# Substitutions in an antibody Fv against an N-acetyltransferase domain-containing protein

The target is an N-acetyltransferase domain-containing protein: MSTLVEDNPAKHRFEILIDDALAGFTAYLARGEVLVFTHTEVDRSFQGKGVGSALMRETLDQIRARGTKVVPQCPFMAAFIDKHPEYADLVADLP

The starting Fv, with VH and VL each numbered sequentially: VH: EVQLVQSGAEVKKPGSSVKVSCKASGGTFSNFAISWVRQAPGQGLEWMGVISLRFDMINYAQKFQGRVTITADESTSTAYMELSSLRSEDTAVYYCARAPGPYGAFDSWGQGTLVTVSS VL: NFMLTQPHSVSESPGKTVTISCTRSSGRILYTIVQWYQQRPGSAPTTVIYEDDKRPSGVPDRFSGSIDSSSNSASLTISGLKTEDEADYYCQSWDYTVYEYVFGGGTKLTVL

Here is the predicted structure of the unmutated complex.
């Protein structure tokens, strides 16, 4: 079983592929130097199997590697970051 | 096209509870996020809470925490909102509203249910 | 923990243009997503703008939405005003820090 998370800039979303099939995605809007994540979808057949958490973790790890920041308007990402404070530094600060 | 049909108007006494139903037709109910929004006479819209069936998530506005319970029955495609310990200031029209995701825009609204709380 | 502030009322003549503001009290408007709803008297609200500036099918293109980071506000602009545009208008966002929808207080548009 192969798992791949990759950015799809043309569709403005990070996608999670399992055995080359699209299993879910987290969508964003580019707003200046930050990505505003709007919503996350995981195929119902993959719910309860850690696909959503894998998507969040890999997406946030790739964002850190780029040196960009997020705004977690998506409730799934907001809840994930609340449970995983090692990603809290990625949230864009307010002045 | 998604349609939401709510239960009829209710008159309640202070201290009692009310349970409003919202039956969905069209679309796939298990993918819905159903919010409840109320509007007191002459006032603005006030969000009460959401149930997201797709993500098994329920969130309540802090103002209503402890008094509101939102549930859904997938077999009948019906969401419910129950508000307890009613007071006169709970007199309002209660709307259910559907979004394709838990915090997206509301693209379908029920017709509203007037709940009058009077002694 | 933010509020959305709208003017209580605005008025303008048929055929003219009106702009309704929606100001975010704390944090940056650019970091949220703004929806706009129209509510005619006696009716449930309907969406006229979603995701800042997008129109649902059936909403005329004289309705437009915008974001202004310098004033920390969103705006709904209605051009070519018609008498049927007389309604209450609400902006709305989501506050990810507390998991709540936030509505503005509403603006009553009168078309004179």
């Amino acid at each position: 079983m192969s798992t791949l998370v990759e950015d799809n800039p043309a569709k403005h979303r990070f996608e999670i592929l399992i055995d080359d099939a699209l299993a879910g995605f987290t969508a964003y809007l580019a707003r200046g130097e930050v990505l505003v994540f709007t919503h996350t979808e995981v195929d119902r057949s993959f719910q309860g199997k850690g696909v959503g958490s894998a998507l969040m973790r890999e997406t946030l790890d790739q964002i850190r590697a780029r040196g960009t920041k997020v705004v977690p308007q998506c409730p799934f990402m907001a809840a994930f970051i609340d449970k995983h404070p090692e990603y809290a530094d990625l949230v864009a600060d307010l002045p | 096209e998604v349609q939401l049909v709510q239960s009829g108007a209710e008159v309640k006494k202070p201290g009692s509870s009310v349970k409003v139903s919202c039956k969905a037709s069209g679309g796939t109910f298990s993918n819905f996020a159903i919010s409840w929004v109320r509007q007191a006479p002459g006032q603005g819209l006030e969000w009460m809470g959401v149930i997201s069936l797709r993500f098994d998530m329920i969130n309540y506005a802090q103002k209503f925490q402890g008094r509101v319970t939102i549930t859904a029955d997938e077999s009948t495609s019906t969401a419910y909102m129950e508000l307890s310990s009613l007071r006169s200031e709970d007199t309002a029209v209660y709307y259910c509203a559907r979004a394709p995701g838990p915090y997206g825009a509301f693209d379908s609204w029920g017709q509203g249910t007037l709940v009058t709380v009077s002694s | 923990n933010f509020m959305l502030t709208q003017p209580h009322s605005v008025s303008e003549s048929p055929g003219k243009t009106v702009t309704i503001s929606c100001t975010r009290s704390s944090g940056r408007i650019l970091y949220t997503i703004v929806q706009w709803y129209q509510q005619r008297p006696g009716s449930a609200p309907t969406t006229v703008i979603y995701e800042d500036d997008k129109r649902p099918s059936g909403v005329p293109d004289r309705f437009s939405g915008s974001i202004d980071s310098s004033s920390n506000s969103a705006s709904l602009t209605i051009s070519g005003l018609k008498t049927e545009d007389e309604a209450d208008y609400y902006c709305q966002s989501w506050d990810y820090t507390v998991y709540e929808y936030v509505f503005g207080g509403g603006t009553k548009l009168t078309v004179l």

All structures and binding effects described here are predicted by computer, not measured in a laboratory.

## Trial 1: VL Tyr96Lys

VL Tyr96, in CDR-L3, lies against the target's Val71, Pro72, Gln73 and Val91. Replacing it with lysine is predicted to be very harmful, and the starting design stays.

The variant cannot be placed reliably on the target, so its contacts are unknown. This patch is largely nonpolar, and it probably suits a broad aromatic ring much better than a flexible, charged side chain.

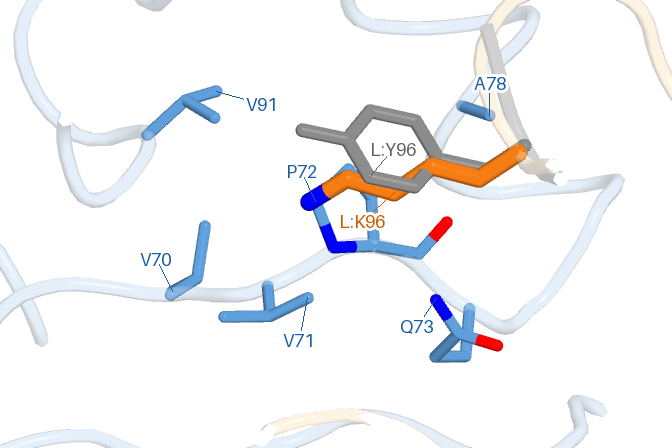
VL Tyr96Lys overlaid on the starting pose near target Val71, Pro72, Gln73 and Val91, with the old side chain gray, the new one orange and target residues blue. These views use one predicted model apiece and draw its polar contacts as dashes; a bond that most other predictions lack is treated as absent in the text.

## Trial 2: VL Arg28Lys and VL Trp94Leu

In CDR-L1, Arg28 has no stable contact with the target, while Trp94 in CDR-L3 rests on target Gln73 and Pro75. With lysine and leucine in their respective places, the variant is inferior to the starting design by the score and is set aside.

Again, no dependable pose emerges. The loss of the large ring may matter, but this trial cannot separate the two substitutions.

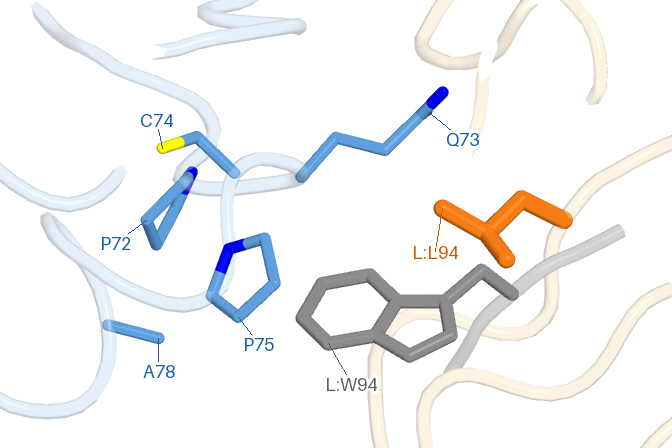
VL Trp94Leu beside target Pro72, Gln73, Cys74, Pro75 and Ala78.

## Trial 3: VH Phe55Asn

VH Phe55, in CDR-H2, only grazes target Thr40. Changing it to asparagine is predicted to be harmless but brings no gain, so the starting design stands.

The asparagine finds no lasting partner. The ring probably contributes too little here to be missed.

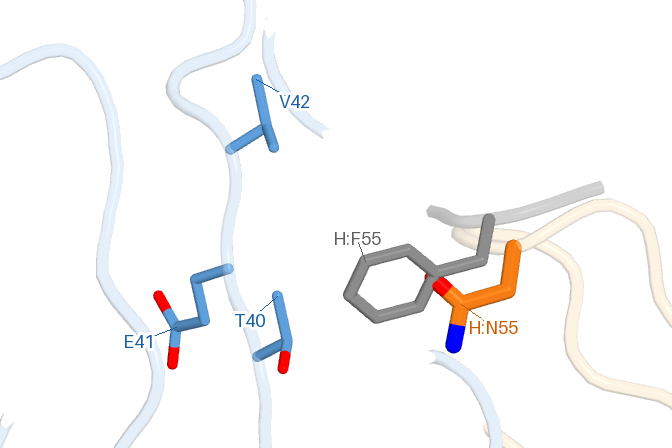
VH Phe55Asn near target Thr40, Glu41 and Val42.

## Trial 4: VH Phe55Lys

The same phenylalanine, at the edge of target Thr40, now becomes lysine. By the score, the variant is about level with the starting design, and it is not kept.

The lysine forms a hydrogen bond to the backbone of target Thr40. Elsewhere, VH Pro102 leaves target Pro75, and VL Tyr99 loses its hydrogen bond to the backbone of target Ala79. These changes may cancel, or the new bond may be worth little in competition with water.

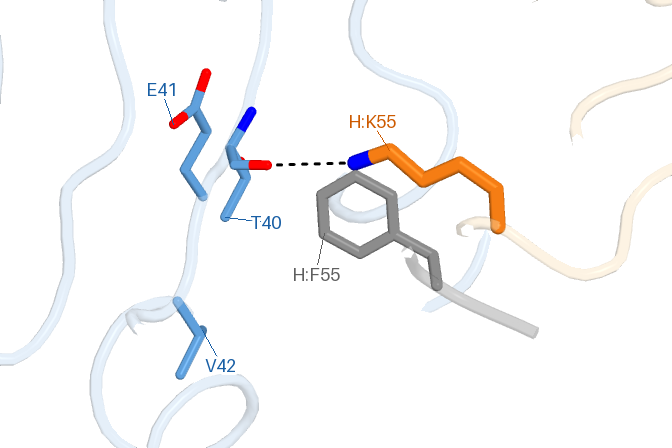
VH Phe55Lys near target Thr40, Glu41 and Val42.

## Trial 5: VH Gly101Tyr

VH Gly101, in CDR-H3, has no side chain and no consistent contact with the target. Tyrosine here is predicted to be helpful, and the variant becomes the best design so far.

The new ring settles against target His39. VH Phe55 and VH Tyr103 also meet that histidine, the latter adding a hydrogen bond. Meanwhile, VH Pro102 lets go of target Pro75, and VL Tyr99 of target Ala78 and Ala79. The likely benefit is that tyrosine covers a stretch of target strand that glycine cannot reach.

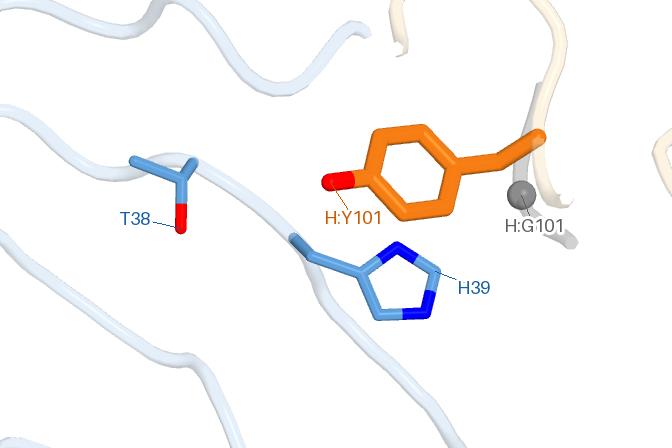
VH Gly101Tyr with target Thr38 and His39.

## Trial 6: VL Tyr31Leu

VL Tyr31, in CDR-L1, contacts target Val34, Val71, Ala92 and Asp93, and makes a backbone hydrogen bond to target Gln73. A leucine substitution is predicted to be neutral, and the tyrosine stays.

Of those partners, leucine keeps only Val34. New packing joins VH Met57 to target Pro75, VH Tyr101 to target Thr38, and VL Glu51 to target Leu29, while VH Phe55 and Tyr103 release target His39. The gains may offset the losses, so shedding contacts at one position need not weaken the modelled interface.

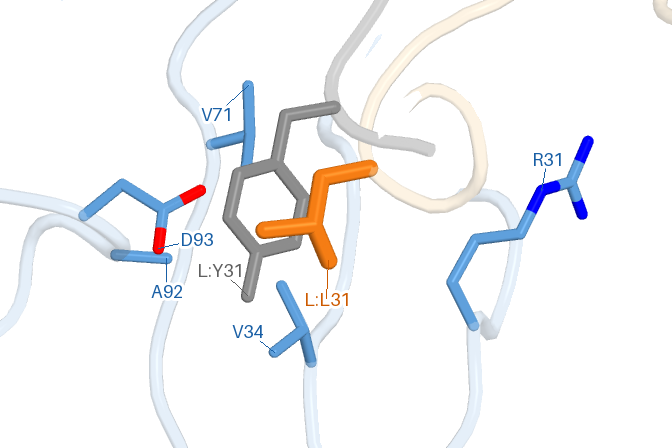
VL Tyr31Leu among target Arg31, Val34, Val71, Ala92 and Asp93.

## Trial 7: VL Trp94Leu

In the best design so far, VL Trp94 sits against target Pro75 and hydrogen-bonds to the backbone of target Gln73. Leucine, now introduced alone, is superior by the score and is carried forward with VH Tyr101.

The leucine leans on target Gln73. VH Tyr101 extends to target Thr38, VL Glu51 meets target Leu29, and VL Tyr99 hydrogen-bonds to the backbone of target Pro72, although VH Phe55 and Tyr103 lose target His39. A smaller side chain may let the surrounding loops seat better. Trial 2 included VL Arg28Lys and lacked VH Tyr101, and either difference could account for its opposite result.

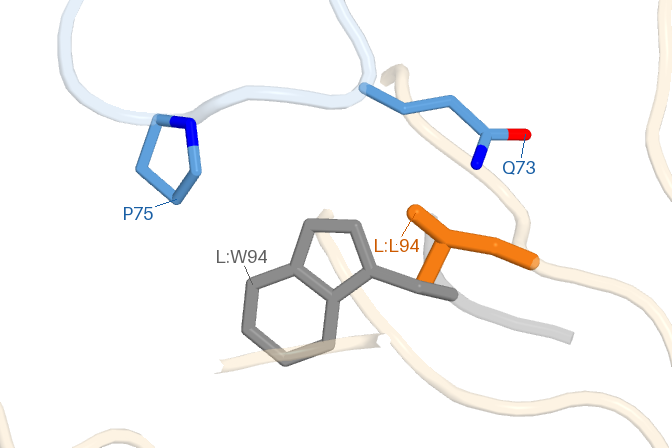
VL Trp94Leu with target Gln73 and Pro75.

## Trial 8: VH Arg54Phe

VH Arg54, in CDR-H2, forms a salt bridge with target Glu41. Swapping it for phenylalanine makes little difference by the score, so arginine is retained.

The bridge disappears, and the ring merely brushes target Arg44 and Gln47. The charge pair probably adds little overall, as often happens when water can satisfy both partners.

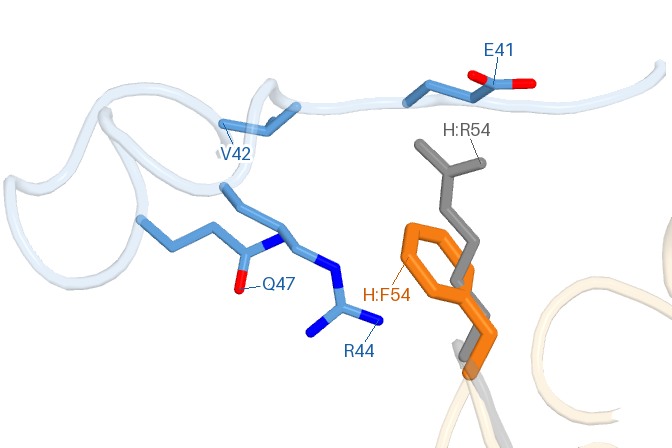
VH Arg54Phe near target Glu41, Val42, Arg44 and Gln47.

## Trial 9: VL Thr32Ser and VL Tyr96Trp

VL Thr32, in CDR-L1, lightly touches target Arg31 and Gln73. VL Tyr96 now lies on target Val71, Pro72, Gln73 and Leu94, with a hydrogen bond to the backbone of target Ala92. Together, serine at 32 and tryptophan at 96 are predicted to be helpful, and both enter the best design so far.

Serine keeps the same faint contacts. Tryptophan gives up the hydrogen bond but retains the packing and adds target Val91, while VL Arg28 gains a salt bridge to target Asp93. Fuller coverage of the nonpolar patch is a plausible explanation, though neither substitution is tested alone.

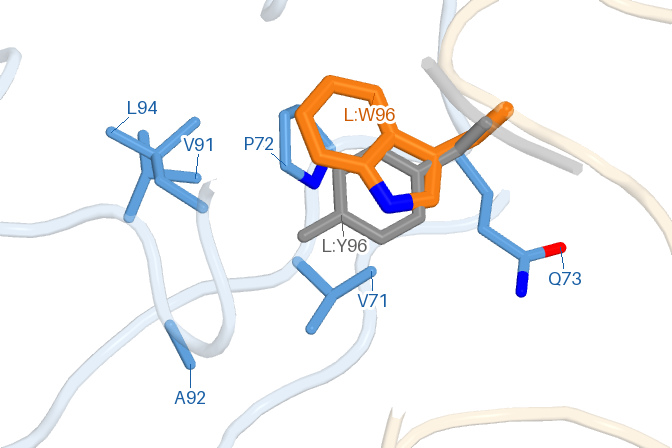
VL Tyr96Trp with target Val71, Pro72, Gln73, Val91, Ala92 and Leu94.

## Trial 10: VL Tyr99Lys

VL Tyr99, in CDR-L3, rests on target Gln73 and Pro75 and hydrogen-bonds to the backbone of target Pro72. The lysine variant is inferior by the score and is dropped.

Lysine makes no stable contact, and the backbone hydrogen bond between VL Glu51 and target Arg31 is lost. The cost may come from bringing an unpaired positive charge close to the interface.

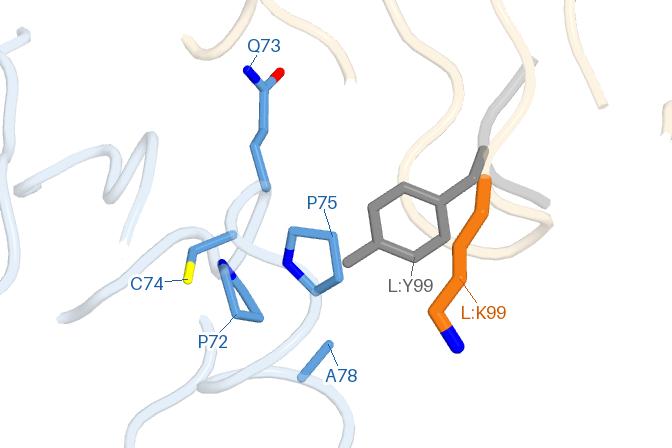
VL Tyr99Lys beside target Pro72, Gln73, Pro75 and Ala78.

## Trial 11: VH Phe55Tyr and VL Leu30Asp

VH Phe55 skims target Thr40 and Glu41, and VL Leu30, in CDR-L1, just reaches target Arg31. Changing them to tyrosine and aspartate is predicted to be harmless, without a gain, and neither is adopted.

The tyrosine grazes target His39, Thr40 and Glu41. The aspartate brushes target Arg31 and Gly32 without forming a salt bridge, and VL Arg28 loses its bridge to target Asp93. Both substituted positions seem too peripheral to matter much.

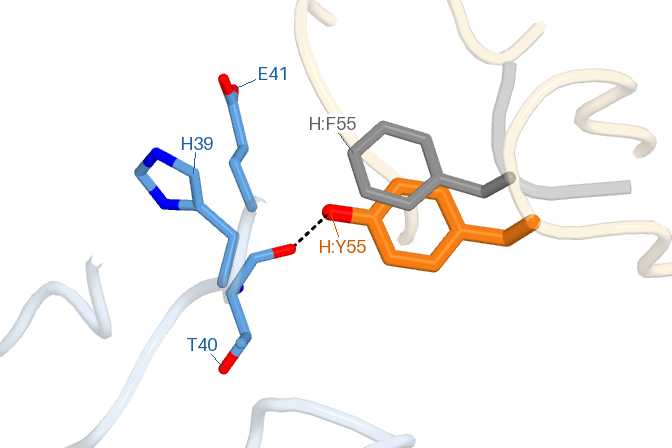
VH Phe55Tyr near target His39, Thr40 and Glu41.

## Trial 12: VL Tyr99Ala

Alanine removes the ring with which VL Tyr99 engages target Pro72, Gln73 and Pro75. The result is roughly equal to the best design so far by the score, and tyrosine stays.

Alanine has no persistent contact, and the bridge from VL Arg28 to target Asp93 goes too. Since the ring appears dispensable, the penalty in trial 10 probably comes from lysine itself.

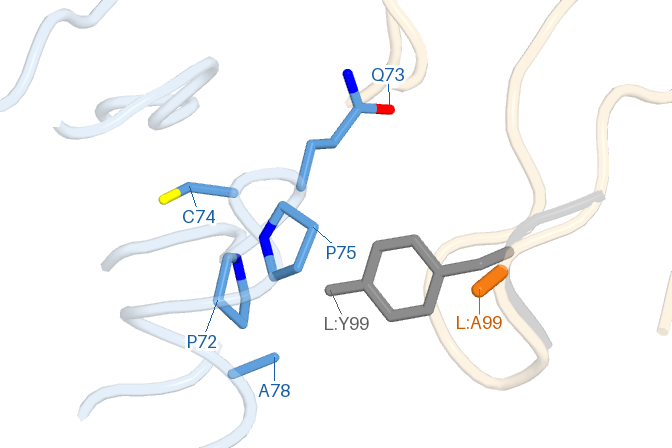
VL Tyr99Ala beside target Pro72, Gln73, Pro75 and Ala78.

## Trial 13: VL Tyr99Gly

Glycine takes away the whole side chain of VL Tyr99, the neighbor of target Pro72, Gln73 and Pro75. The predicted effect is neutral, and the substitution is not kept.

Glycine holds no target contact, and VL Glu51 loses its backbone hydrogen bond to target Arg31. That bond also disappears with lysine, so its loss alone is unlikely to explain trial 10.

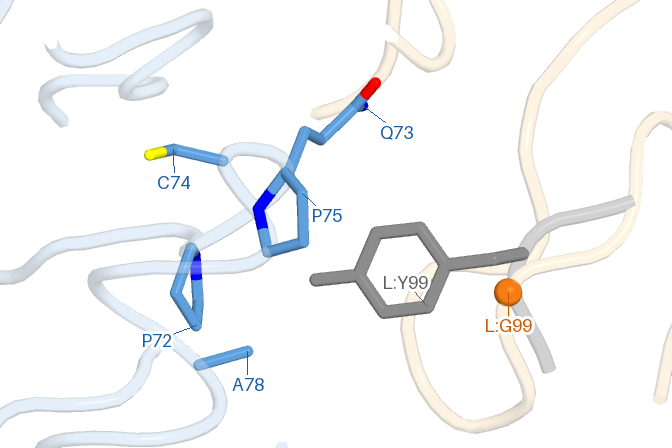
VL Tyr99Gly beside target Pro72, Gln73, Pro75 and Ala78.

## Trial 14: VL Arg28Lys

VL Arg28 holds target Asp93 through a salt bridge and a backbone hydrogen bond. Lysine is predicted to be harmless but no better, so arginine remains.

Despite keeping the charge, lysine does not reliably engage the target, which suggests that the link to Asp93 is worth little. Neither half of trial 2 is harmful alone in these later designs, so that result may depend on the combination or on the surrounding sequence.

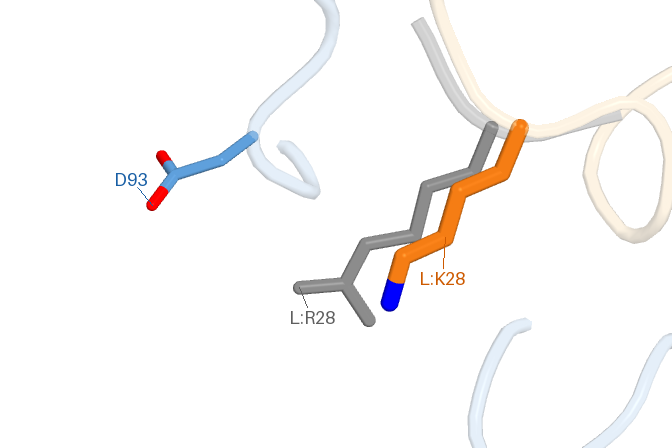
VL Arg28Lys with target Asp93.

## Trial 15: VL Leu30Ile and VL Tyr99Arg

VL Leu30, in glancing contact with target Arg31, becomes isoleucine, while VL Tyr99, against target Pro72, Gln73 and Pro75, becomes arginine. The pair is predicted to be harmful and is discarded.

Isoleucine grazes target Arg31 as before, and arginine keeps only target Pro75. VL Arg28 loses its bridge to target Asp93, VL Glu51 its hydrogen bond to target Arg31, and VL Trp96 its contact with target Leu94. Positive charge at VL 99 is again a reasonable suspect, although the isoleucine cannot be excluded and the contacts reveal no repelling partner.

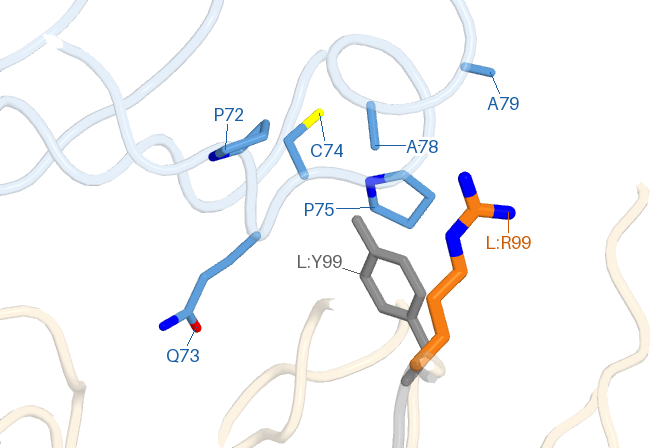
VL Tyr99Arg beside target Pro72, Gln73, Pro75, Ala78 and Ala79.

## The overall best design

The design from trial 9 is the overall best, far superior to the start by the score and with a confidently predicted interface. It carries VH Gly101Tyr and VL Thr32Ser, Trp94Leu and Tyr96Trp.

Its sequence is: VH: EVQLVQSGAEVKKPGSSVKVSCKASGGTFSNFAISWVRQAPGQGLEWMGVISLRFDMINYAQKFQGRVTITADESTSTAYMELSSLRSEDTAVYYCARAPYPYGAFDSWGQGTLVTVSS VL: NFMLTQPHSVSESPGKTVTISCTRSSGRILYSIVQWYQQRPGSAPTTVIYEDDKRPSGVPDRFSGSIDSSSNSASLTISGLKTEDEADYYCQSLDWTVYEYVFGGGTKLTVL

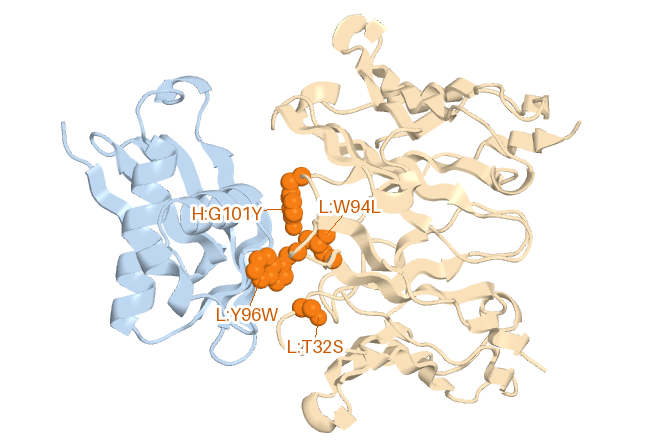
The whole final complex, with the target pale blue, the binder pale orange and the side chains that differ from the start as orange spheres.

## What this target wants from a binder

The predictions favor aromatic side chains at two positions. VL 96 covers the largely nonpolar patch around target Val71, Pro72, Val91 and Leu94, where tryptophan, paired with VL Ser32, does best. Tyrosine at VH 101 covers target Thr38 and His39. With that tyrosine present, they prefer leucine to tryptophan at VL 94, beside target Gln73.

The modelled interface also places VH Met57 and Tyr103 on target Pro75, VL Ile33 on target Leu29 and Val36, and VL Glu51 and Asp52 at target Arg31, although these positions are untested. VH 54 and 55 and VL 28 and 31 tolerate the single substitutions tried, even when a salt bridge is lost.

The predictions argue against lysine at VL 96 above all, and against lysine and probably arginine at VL 99, where tyrosine, alanine and glycine are all acceptable. Overall, they favor well-placed rings and uncharged side chains where CDR-L3 meets the target.